# Antibody swaps against a Brenneria DUF2158 domain-containing protein

Target sequence: MLKPMKKPKFKVGDQVIAFSENGTPLGAREIVEVLGFNHGEYHYRIAPTYTPWSSVPERELRPLRDYDRR

Starting antibody Fv, numbered sequentially along each chain: VH: QVQLQQSAAELARPGASVKMSCKASGYTFTGASMHWIKQRPGQGLEWIGYIDPAFNIIEYNQKFRDKTTLTADKSSSTAYMQLSSLTSEDSAVYYCARKRRRGHALDYWGQGTLVTVSA VL: QAVVTQESALTTSPGETVTLTCRSSTGAVTEDNAANWVQEKPDHLFTGLIGGTSNRAPGVPARFSGSLIGDKAALTITGAQTEDEAIYFCALGFGDHLVFGGGTKLTVL

The predicted pose of the binder on its target:
């Protein structure tokens, strides 16, 4: 039996909190594109970016929660 | 160890095009983006744009959007930059530099490709 | 159109702490600008030091640190060494592009 393919955790329009690679929260972002699977995880484009970057790995994103909106 | 080896100096006439290369080694090419930077004497550094070879994402500084074309060949781990419609303002040294993710430095730079545009 | 401004030149001595700054014409520099610091040594030898304001690149000596100080990004060299004599560029992100400062020539004597 083949293993199930991993599914992306996020979809276009999802609100997320972005983190730096060091774990520092950078603030709320929106998923604007699901780029695909690379190096063991999905990558995304997010907005706003505030600096040029091409892709954000799933591990640097968390769903936006009610307490994040306060 | 990470190396970015850039192609040789170019001598070109006004109106011509040149295409330069940046061959990456010592890391997984699709694990980082490649940035391009222009340096003219006395003008400092100008950011031209980047390419993410994993997803073929390309972004340009607006100033260079009609001047430059960025491409990459994953099979050879090589990024390319083409400059078109050359003028004397394009005479500069052009660098490629690696950036792994947005919170990372432009950590490794190529040695530069000198472009000289003369009539 | 953002302009990024750095000190033209600074002089320090071995063992001293020196701070280079990076200012934006559009307002305060924040974590969103993800400041980068790059060192240029003679014959166009470029090395990245800092990204994302404070994230030190692998192999960069611990005496280099990045931070935000007031409205500016800052590169601090704690205990400067003679080999730190170089030109230091900052770059700030503005949406989909980077803007480099004019560079600071650091002299260590």
């Amino acid at each position: 039996m083949l293993k199930p393919m991993k599914k992306p955790k996020f979809k276009v329009g999802d609100q997320v909190i972005a983190f730096s690679e060091n774990g520092t929260p950078l603030g709320a972002r929106e998923i604007v594109e699901v780029l695909g699977f690379n190096h063991g995880e999905y990558h995304y484009r997010i907005a706003p970016t505030y600096t040029p970057w091409s892709s954000v790995p799933e591990r640097e994103l968390r769903p936006l929660r009610d307490y994040d909106r306060r | 160890q990470v190396q970015l080896q850039q192609s040789a100096a170019e001598l070109a006439r006004p109106g011509a095009s040149v295409k330069m290369s940046c061959k990456a080694s010592g890391y997984t090419f699709t694990g980082a983006s490649m940035h391009w930077i222009k340096q003219r004497p006395g003008q400092g550094l100008e950011w031209i744009g980047y390419i993410d070879p994993a997803f073929n994402i390309i972004e340009y500084n607006q100033k260079f959007r009609d001047k430059t074309t960025l491409t990459a060949d994953k099979s050879s781990s090589t990024a390319y930059m083409q400059l078109s419609s050359l003028t004397s303002e394009d005479s500069a040294v052009y660098y490629c530099a690696r950036k792994r993710r947005r919170g990372h430095a432009l950590d490794y730079w190529g040695q530069g490709t000198l472009v000289t545009v003369s009539a | 159109q953002a302009v990024v401004t750095q000190e033209s030149a600074l002089t320090t001595s071995p063992g001293e702490t020196v701070t280079l700054t990076c200012r934006s014409s559009t307002g305060a520099v924040t974590e969103d600008n993800a400041a980068n610091w790059v060192q240029e040594k003679p014959d166009h030898l470029f090395t990245g030091l800092i990204g994302g304001t404070s994230n030190r690149a692998p192999g960069v000596p611990a005496r280099f640190s990045g931070s935000l100080i007031g409205d500016k990004a800052a590169l601090t060299i704690t205990g400067a060494q003679t080999e730190d004599e170089a030109i230091y560029f900052c770059a700030l992100g503005f949406g989909d592009h980077l803007v480099f400062g004019g560079g600071t020539k650091l002299t260590v004597l």

Every structure and binding outcome here came from computation, and nothing was measured.

## VL H97N

Swapping VL His97 for asparagine increased predicted affinity over the starting design. Both residues only grazed target Pro52 from CDR-L3, so local contacts did not explain the gain. Elsewhere, VL Glu31 came to rest against target Thr24. This variant became the reference, the best design so far and the basis for further swaps.

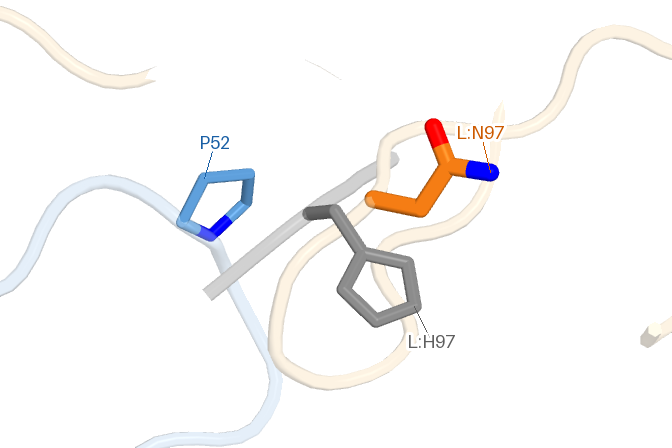
VL H97N near target Pro52, with the old side chain gray, the new one orange and target residues blue. Dashes in these pictures mark polar contacts in a single prediction; only those that persist from model to model count as bonds in the text.

## VH F55S

The F55S variant ranked far lower than the reference. In CDR-H2, VH Phe55 had covered the target's strand residues Leu35, Gly36, Asn38 and His43. With serine, the complex could not be modelled reliably. A small polar side chain probably could not replace the broad, nonpolar face of the ring.

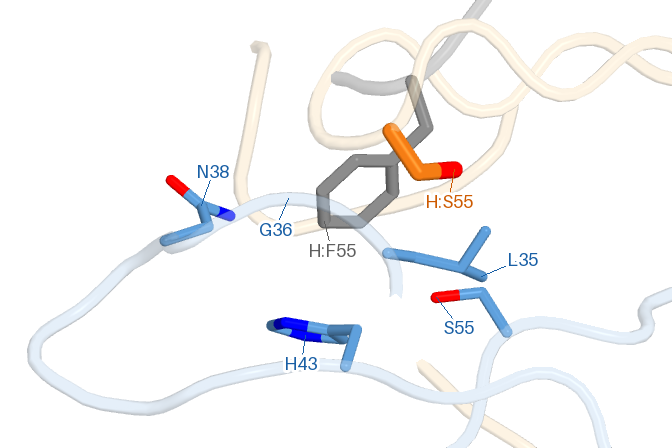
VH F55S beside target Leu35, Gly36, Asn38 and His43.

## VH R101K

Predicted affinity decreased with R101K in CDR-H3. VH Arg101 had formed salt bridges with target Glu21 and Glu60 and leaned on Pro57, despite the like charge of nearby Arg59. Lysine kept the charge but left the binding geometry uncertain, suggesting that arginine's reach and forked hydrogen-bonding group mattered.

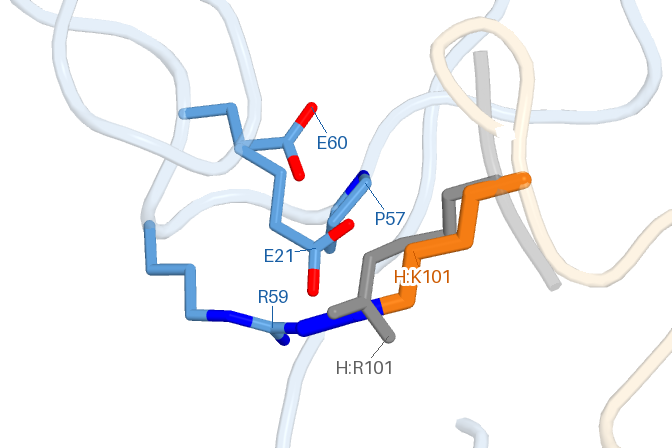
VH R101K among target Glu21, Pro57, Arg59 and Glu60.

## VH G31N, K99E and R102L

Together, these swaps were predicted to be strongly deleterious. The backbone of VH Gly31 had hydrogen-bonded to target His39. VH Lys99 and Arg102 had both lain against target Trp53, with Arg102 also making a backbone hydrogen bond to it and touching Leu26. No dependable complex emerged. Disturbing the surroundings of that tryptophan was a plausible cause, but no single swap could be blamed.

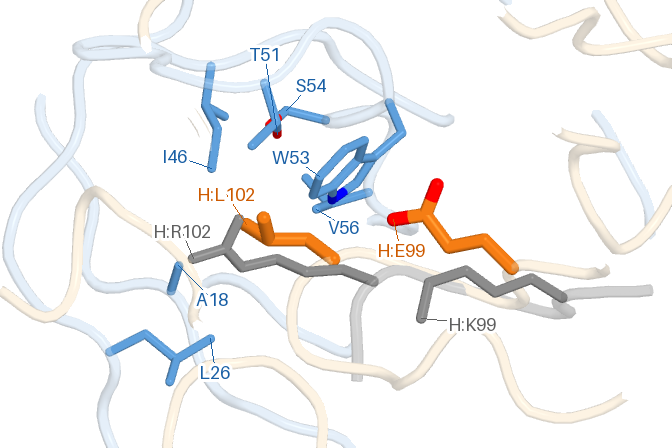
VH R102L and K99E near target Leu26, Thr51 and Trp53.

## VL E31I

The E31I swap in CDR-L1 was predicted to be neutral. VL Glu31 had rested on target Thr24, whereas isoleucine met target Leu26. One packing contact apparently substituted for another, and the reference kept its glutamate.

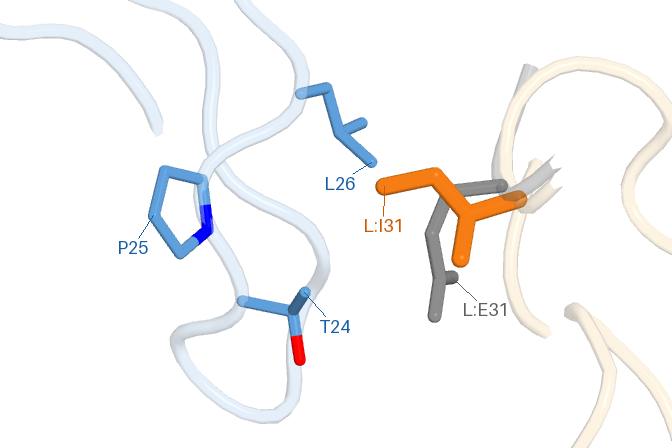
VL E31I beside target Thr24, Pro25 and Leu26.

## VH Y50V, VH K99I and VL G93L

This combination ranked lower than the reference. VH Tyr50 had pressed against target Pro52 and Trp53, VH Lys99 had also met Trp53, and VL Gly93 had skimmed target Tyr50 and Thr51. The variant could not be placed on the target with confidence. Losing an aromatic ring or crowding the glycine site might each have hurt, but the effects were not separable.

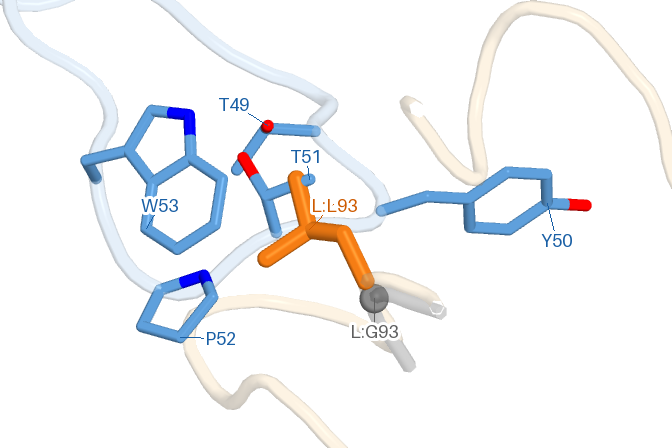
VL G93L, laid onto the earlier design's pose, near target Thr49 through Trp53.

## VH T30Q

Glutamine in place of VH Thr30 decreased predicted affinity. This CDR-H1 threonine had hydrogen-bonded to target His39 and, through its backbone, to Asn38. The variant's position on the target was uncertain. Glutamine is also polar, but may have been too long and flexible for these close-range bonds.

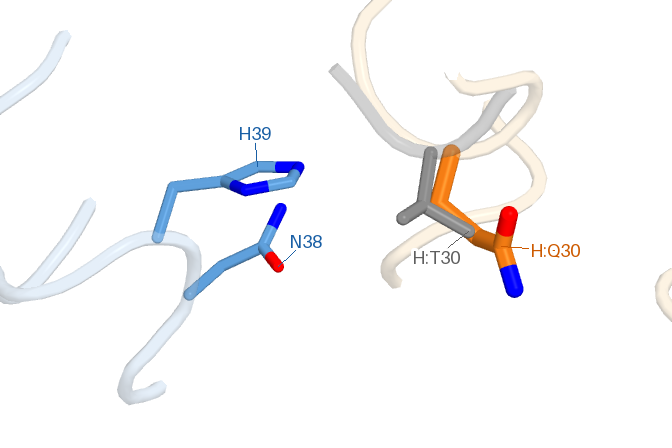
VH T30Q beside target Asn38 and His39.

## VH F55H, VH R101K and VL N97V

Predicted affinity decreased sharply when these swaps were combined, and no trustworthy complex was obtained. They altered the VH Phe55 ring over target Leu35 and His43, the VH Arg101 bridges to target Glu21 and Glu60, and the faint touch of VL Asn97 on target Pro52. R101K had already ranked lower alone. The smaller, more polar histidine may have added to the loss, although it was not tested separately.

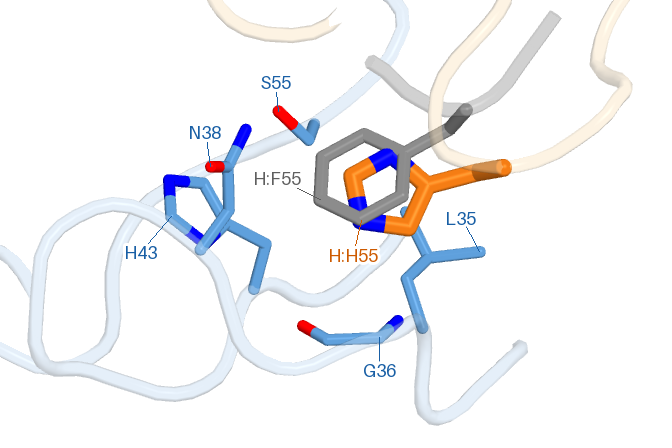
VH F55H facing target Leu35, Gly36, Asn38 and His43.

## VH K99M, VH H104K and VL D96N

The variant carrying these swaps ranked higher and became the reference. VH Met99 retained lysine's contact with target Trp53, using an uncharged chain well suited to an aromatic face. VH His104 had hydrogen-bonded to target Glu21, while its replacement lay against Trp53. VL residue 96 only brushed target Pro52, before and after.

Meanwhile, VH Thr28 and Gly31 lost contacts with target His39, and VH Thr30 lost its bond to Asn38. Better enclosure of Trp53 may have outweighed these losses, but the credit belonged to the set.

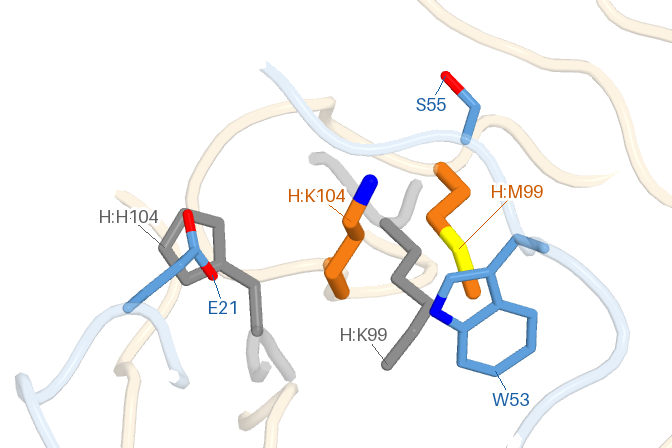
VH H104K and K99M near target Glu21, Trp53 and Ser55.

## VH I57Y, VL G93V and VL G95T

These swaps were jointly predicted to be highly deleterious. VH Ile57 had touched target Leu35 and Arg45, but tyrosine kept only Arg45. VL Val93 pressed on target Thr51, Pro52 and Trp53, where glycine had made little contact. VL Thr95 lacked the backbone hydrogen bond that glycine had made with target Tyr50.

CDR-H3 gained contacts, including a salt bridge from VH Lys104 to target Glu21. However, VH His35 and VL Leu98 lost target Trp53, and VL Asp32 lost target Tyr50. The added bulk seemed to have unseated this target loop.

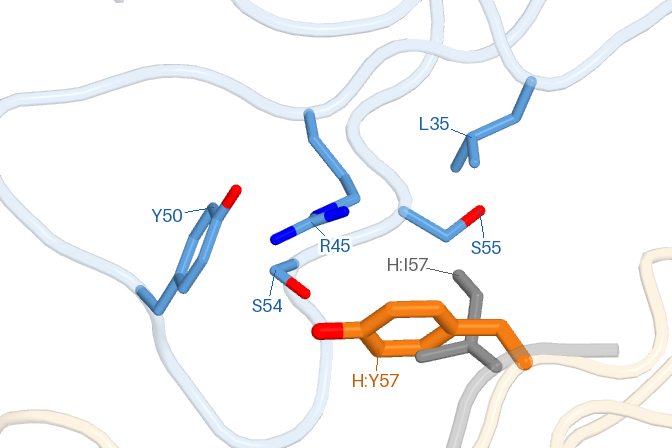
VH I57Y near target Leu35, Arg45 and Ser55.

## VL G93F

On its own, G93F ranked far lower. VL Gly93 had lain lightly beside target Tyr50 and Thr51, and phenylalanine instead met Pro52. CDR-H2 picked up contacts with target Ser54 and Ser55, but VH His35 lost Trp53, VH Trp47 lost Pro52, and VH Glu59 lost its salt bridge to Arg45. As with the leucine and valine variants, a side chain here probably occupied space that the target loop needed.

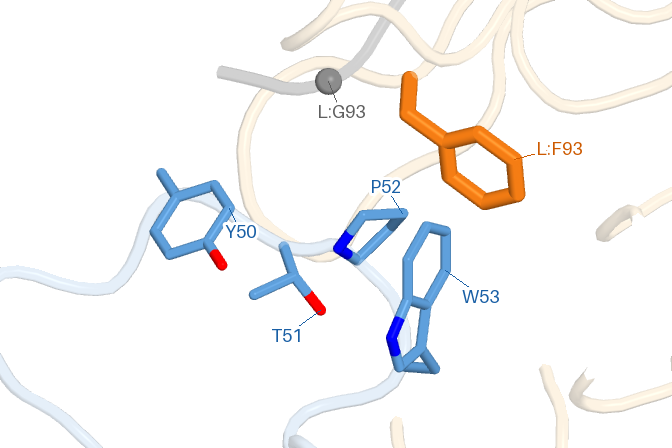
VL G93F against target Tyr50, Thr51, Pro52 and Trp53.

## VL F94V

Predicted affinity increased with F94V, making this variant the reference. VL Phe94 had scarcely reached target Tyr50, whereas valine formed a backbone-to-backbone hydrogen bond with it. VL Asn96 gained such a bond too, VL Gly95 lost its own, and VL Asp32 reached target Leu26. The smaller side chain probably let CDR-L3 settle more favorably against the target's main chain.

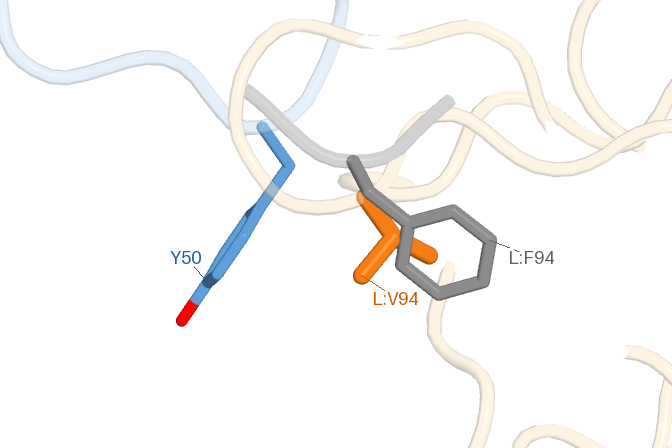
VL F94V beside target Tyr50.

## VL N96W

Tryptophan at VL position 96 was predicted to be deleterious. It preserved asparagine's backbone bond to target Tyr50 and added both packing and a hydrogen bond with target Thr49. These contacts did not account for the decrease, a reminder that a larger interface need not rank higher.

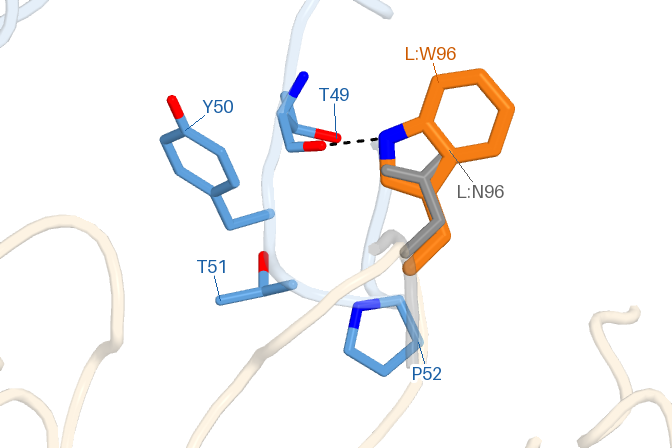
VL N96W near target Thr49, Tyr50, Thr51 and Pro52.

## VL G95N

The G95N variant ranked about level with the reference and was not adopted. Asparagine, like glycine, made only glancing contact with target Tyr50, so the position appeared to tolerate this side chain without profiting from it.

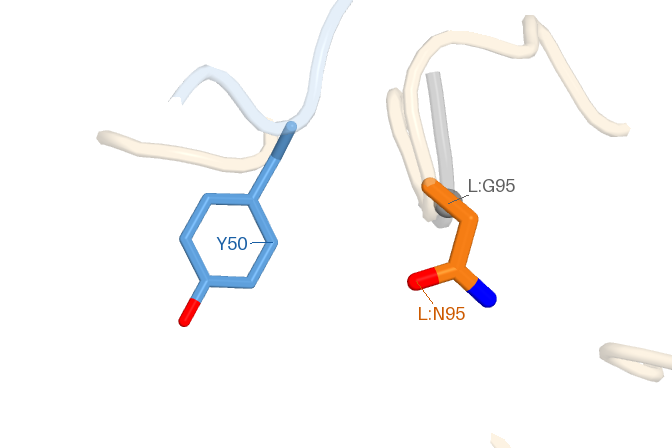
VL G95N beside target Tyr50.

## VH A32G

Predicted affinity was essentially unchanged by A32G. Neither alanine nor glycine at this CDR-H1 position touched the target consistently, so removing the methyl group apparently cost little. The reference stayed as it was.

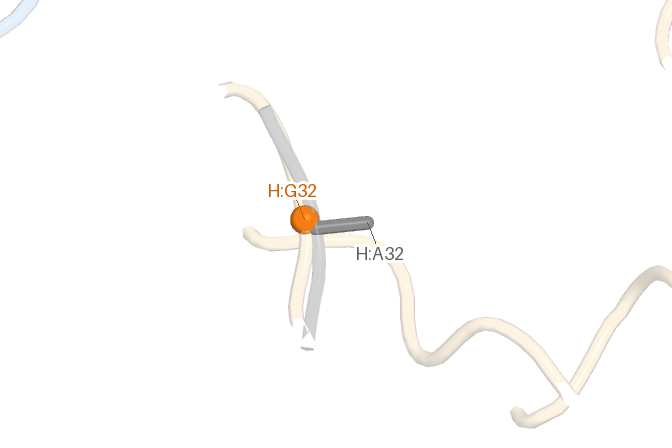
VH A32G, with no target residue close enough to be drawn.

## VH A32G, VL D32N and VL G95N

This combination was predicted to be beneficial and became the reference. VH residue 32 still had no lasting contact with the target. VL Asn32 traded aspartate's salt bridge with target Arg29 for a hydrogen bond, kept its packing on target Leu26 and Tyr50, and added a bond to the Leu26 backbone. Unlike a carboxylate, an amide can donate as well as accept hydrogen bonds. VL Asn95 now bonded backbone-to-backbone with target Tyr50.

Because A32G and G95N had each been neutral alone, D32N was the likeliest source of the gain, though the swaps may have cooperated.

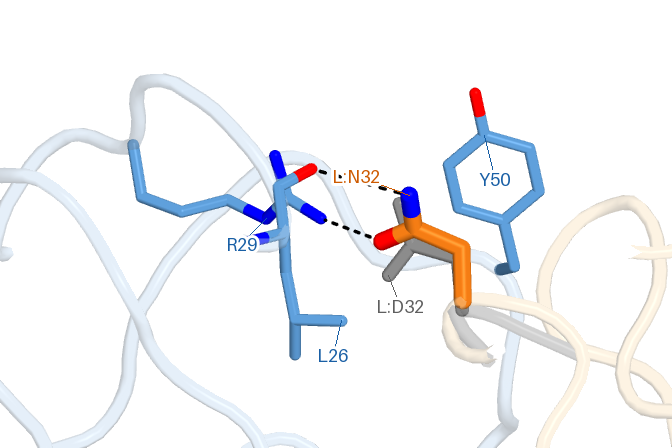
VL D32N among target Leu26, Arg29 and Tyr50.

## The resulting design

That variant was the best overall and ranked far higher than the start, with a confidently modelled interface. It carried VH A32G, K99M and H104K, and VL D32N, F94V, G95N, D96N and H97N.

Final sequence: VH: QVQLQQSAAELARPGASVKMSCKASGYTFTGGSMHWIKQRPGQGLEWIGYIDPAFNIIEYNQKFRDKTTLTADKSSSTAYMQLSSLTSEDSAVYYCARMRRRGKALDYWGQGTLVTVSA VL: QAVVTQESALTTSPGETVTLTCRSSTGAVTENNAANWVQEKPDHLFTGLIGGTSNRAPGVPARFSGSLIGDKAALTITGAQTEDEAIYFCALGVNNNLVFGGGTKLTVL

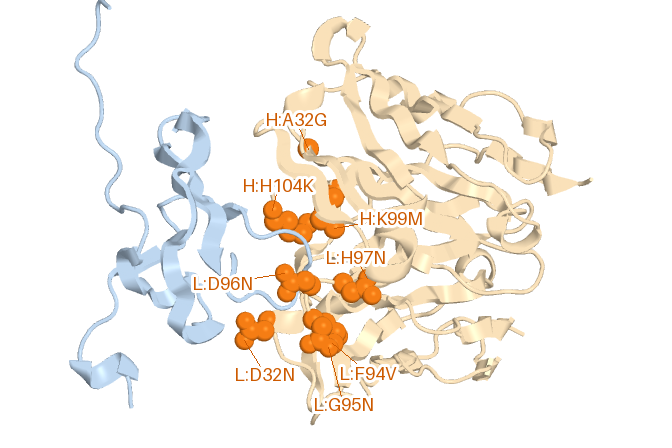
The whole final complex, with the target pale blue, the binder pale orange and side chains that differ from the start as orange spheres.

## What this target wants from a binder

The predictions favored a snug cradle for the target loop from Tyr50 to Trp53. Aromatic and nonpolar side chains at VH His35, Trp47, Tyr50 and Met99 and VL Leu98 surrounded target Pro52 and Trp53. VL Val94, Asn95 and Asn96 held target Tyr50 through their backbones, while VL Gly93 appeared to leave it room.

On the target's strands, the favored designs kept hydrophobic VH Phe55 and Ile57 over Leu35 and its neighbors, and the best placed an amide, VL Asn32, by Leu26 and Arg29. Polar VL Glu31 and Ser54 met the target loop around Asn22. Threonine at VH 30 and arginine at VH 101 outranked their replacements when tested, although neither was among the final contacts.

The predictions argued against shrinking VH Phe55 to a polar residue, adding bulk at VL 93, and placing large aromatics at VL 94 or 96, even where those rings made new contacts.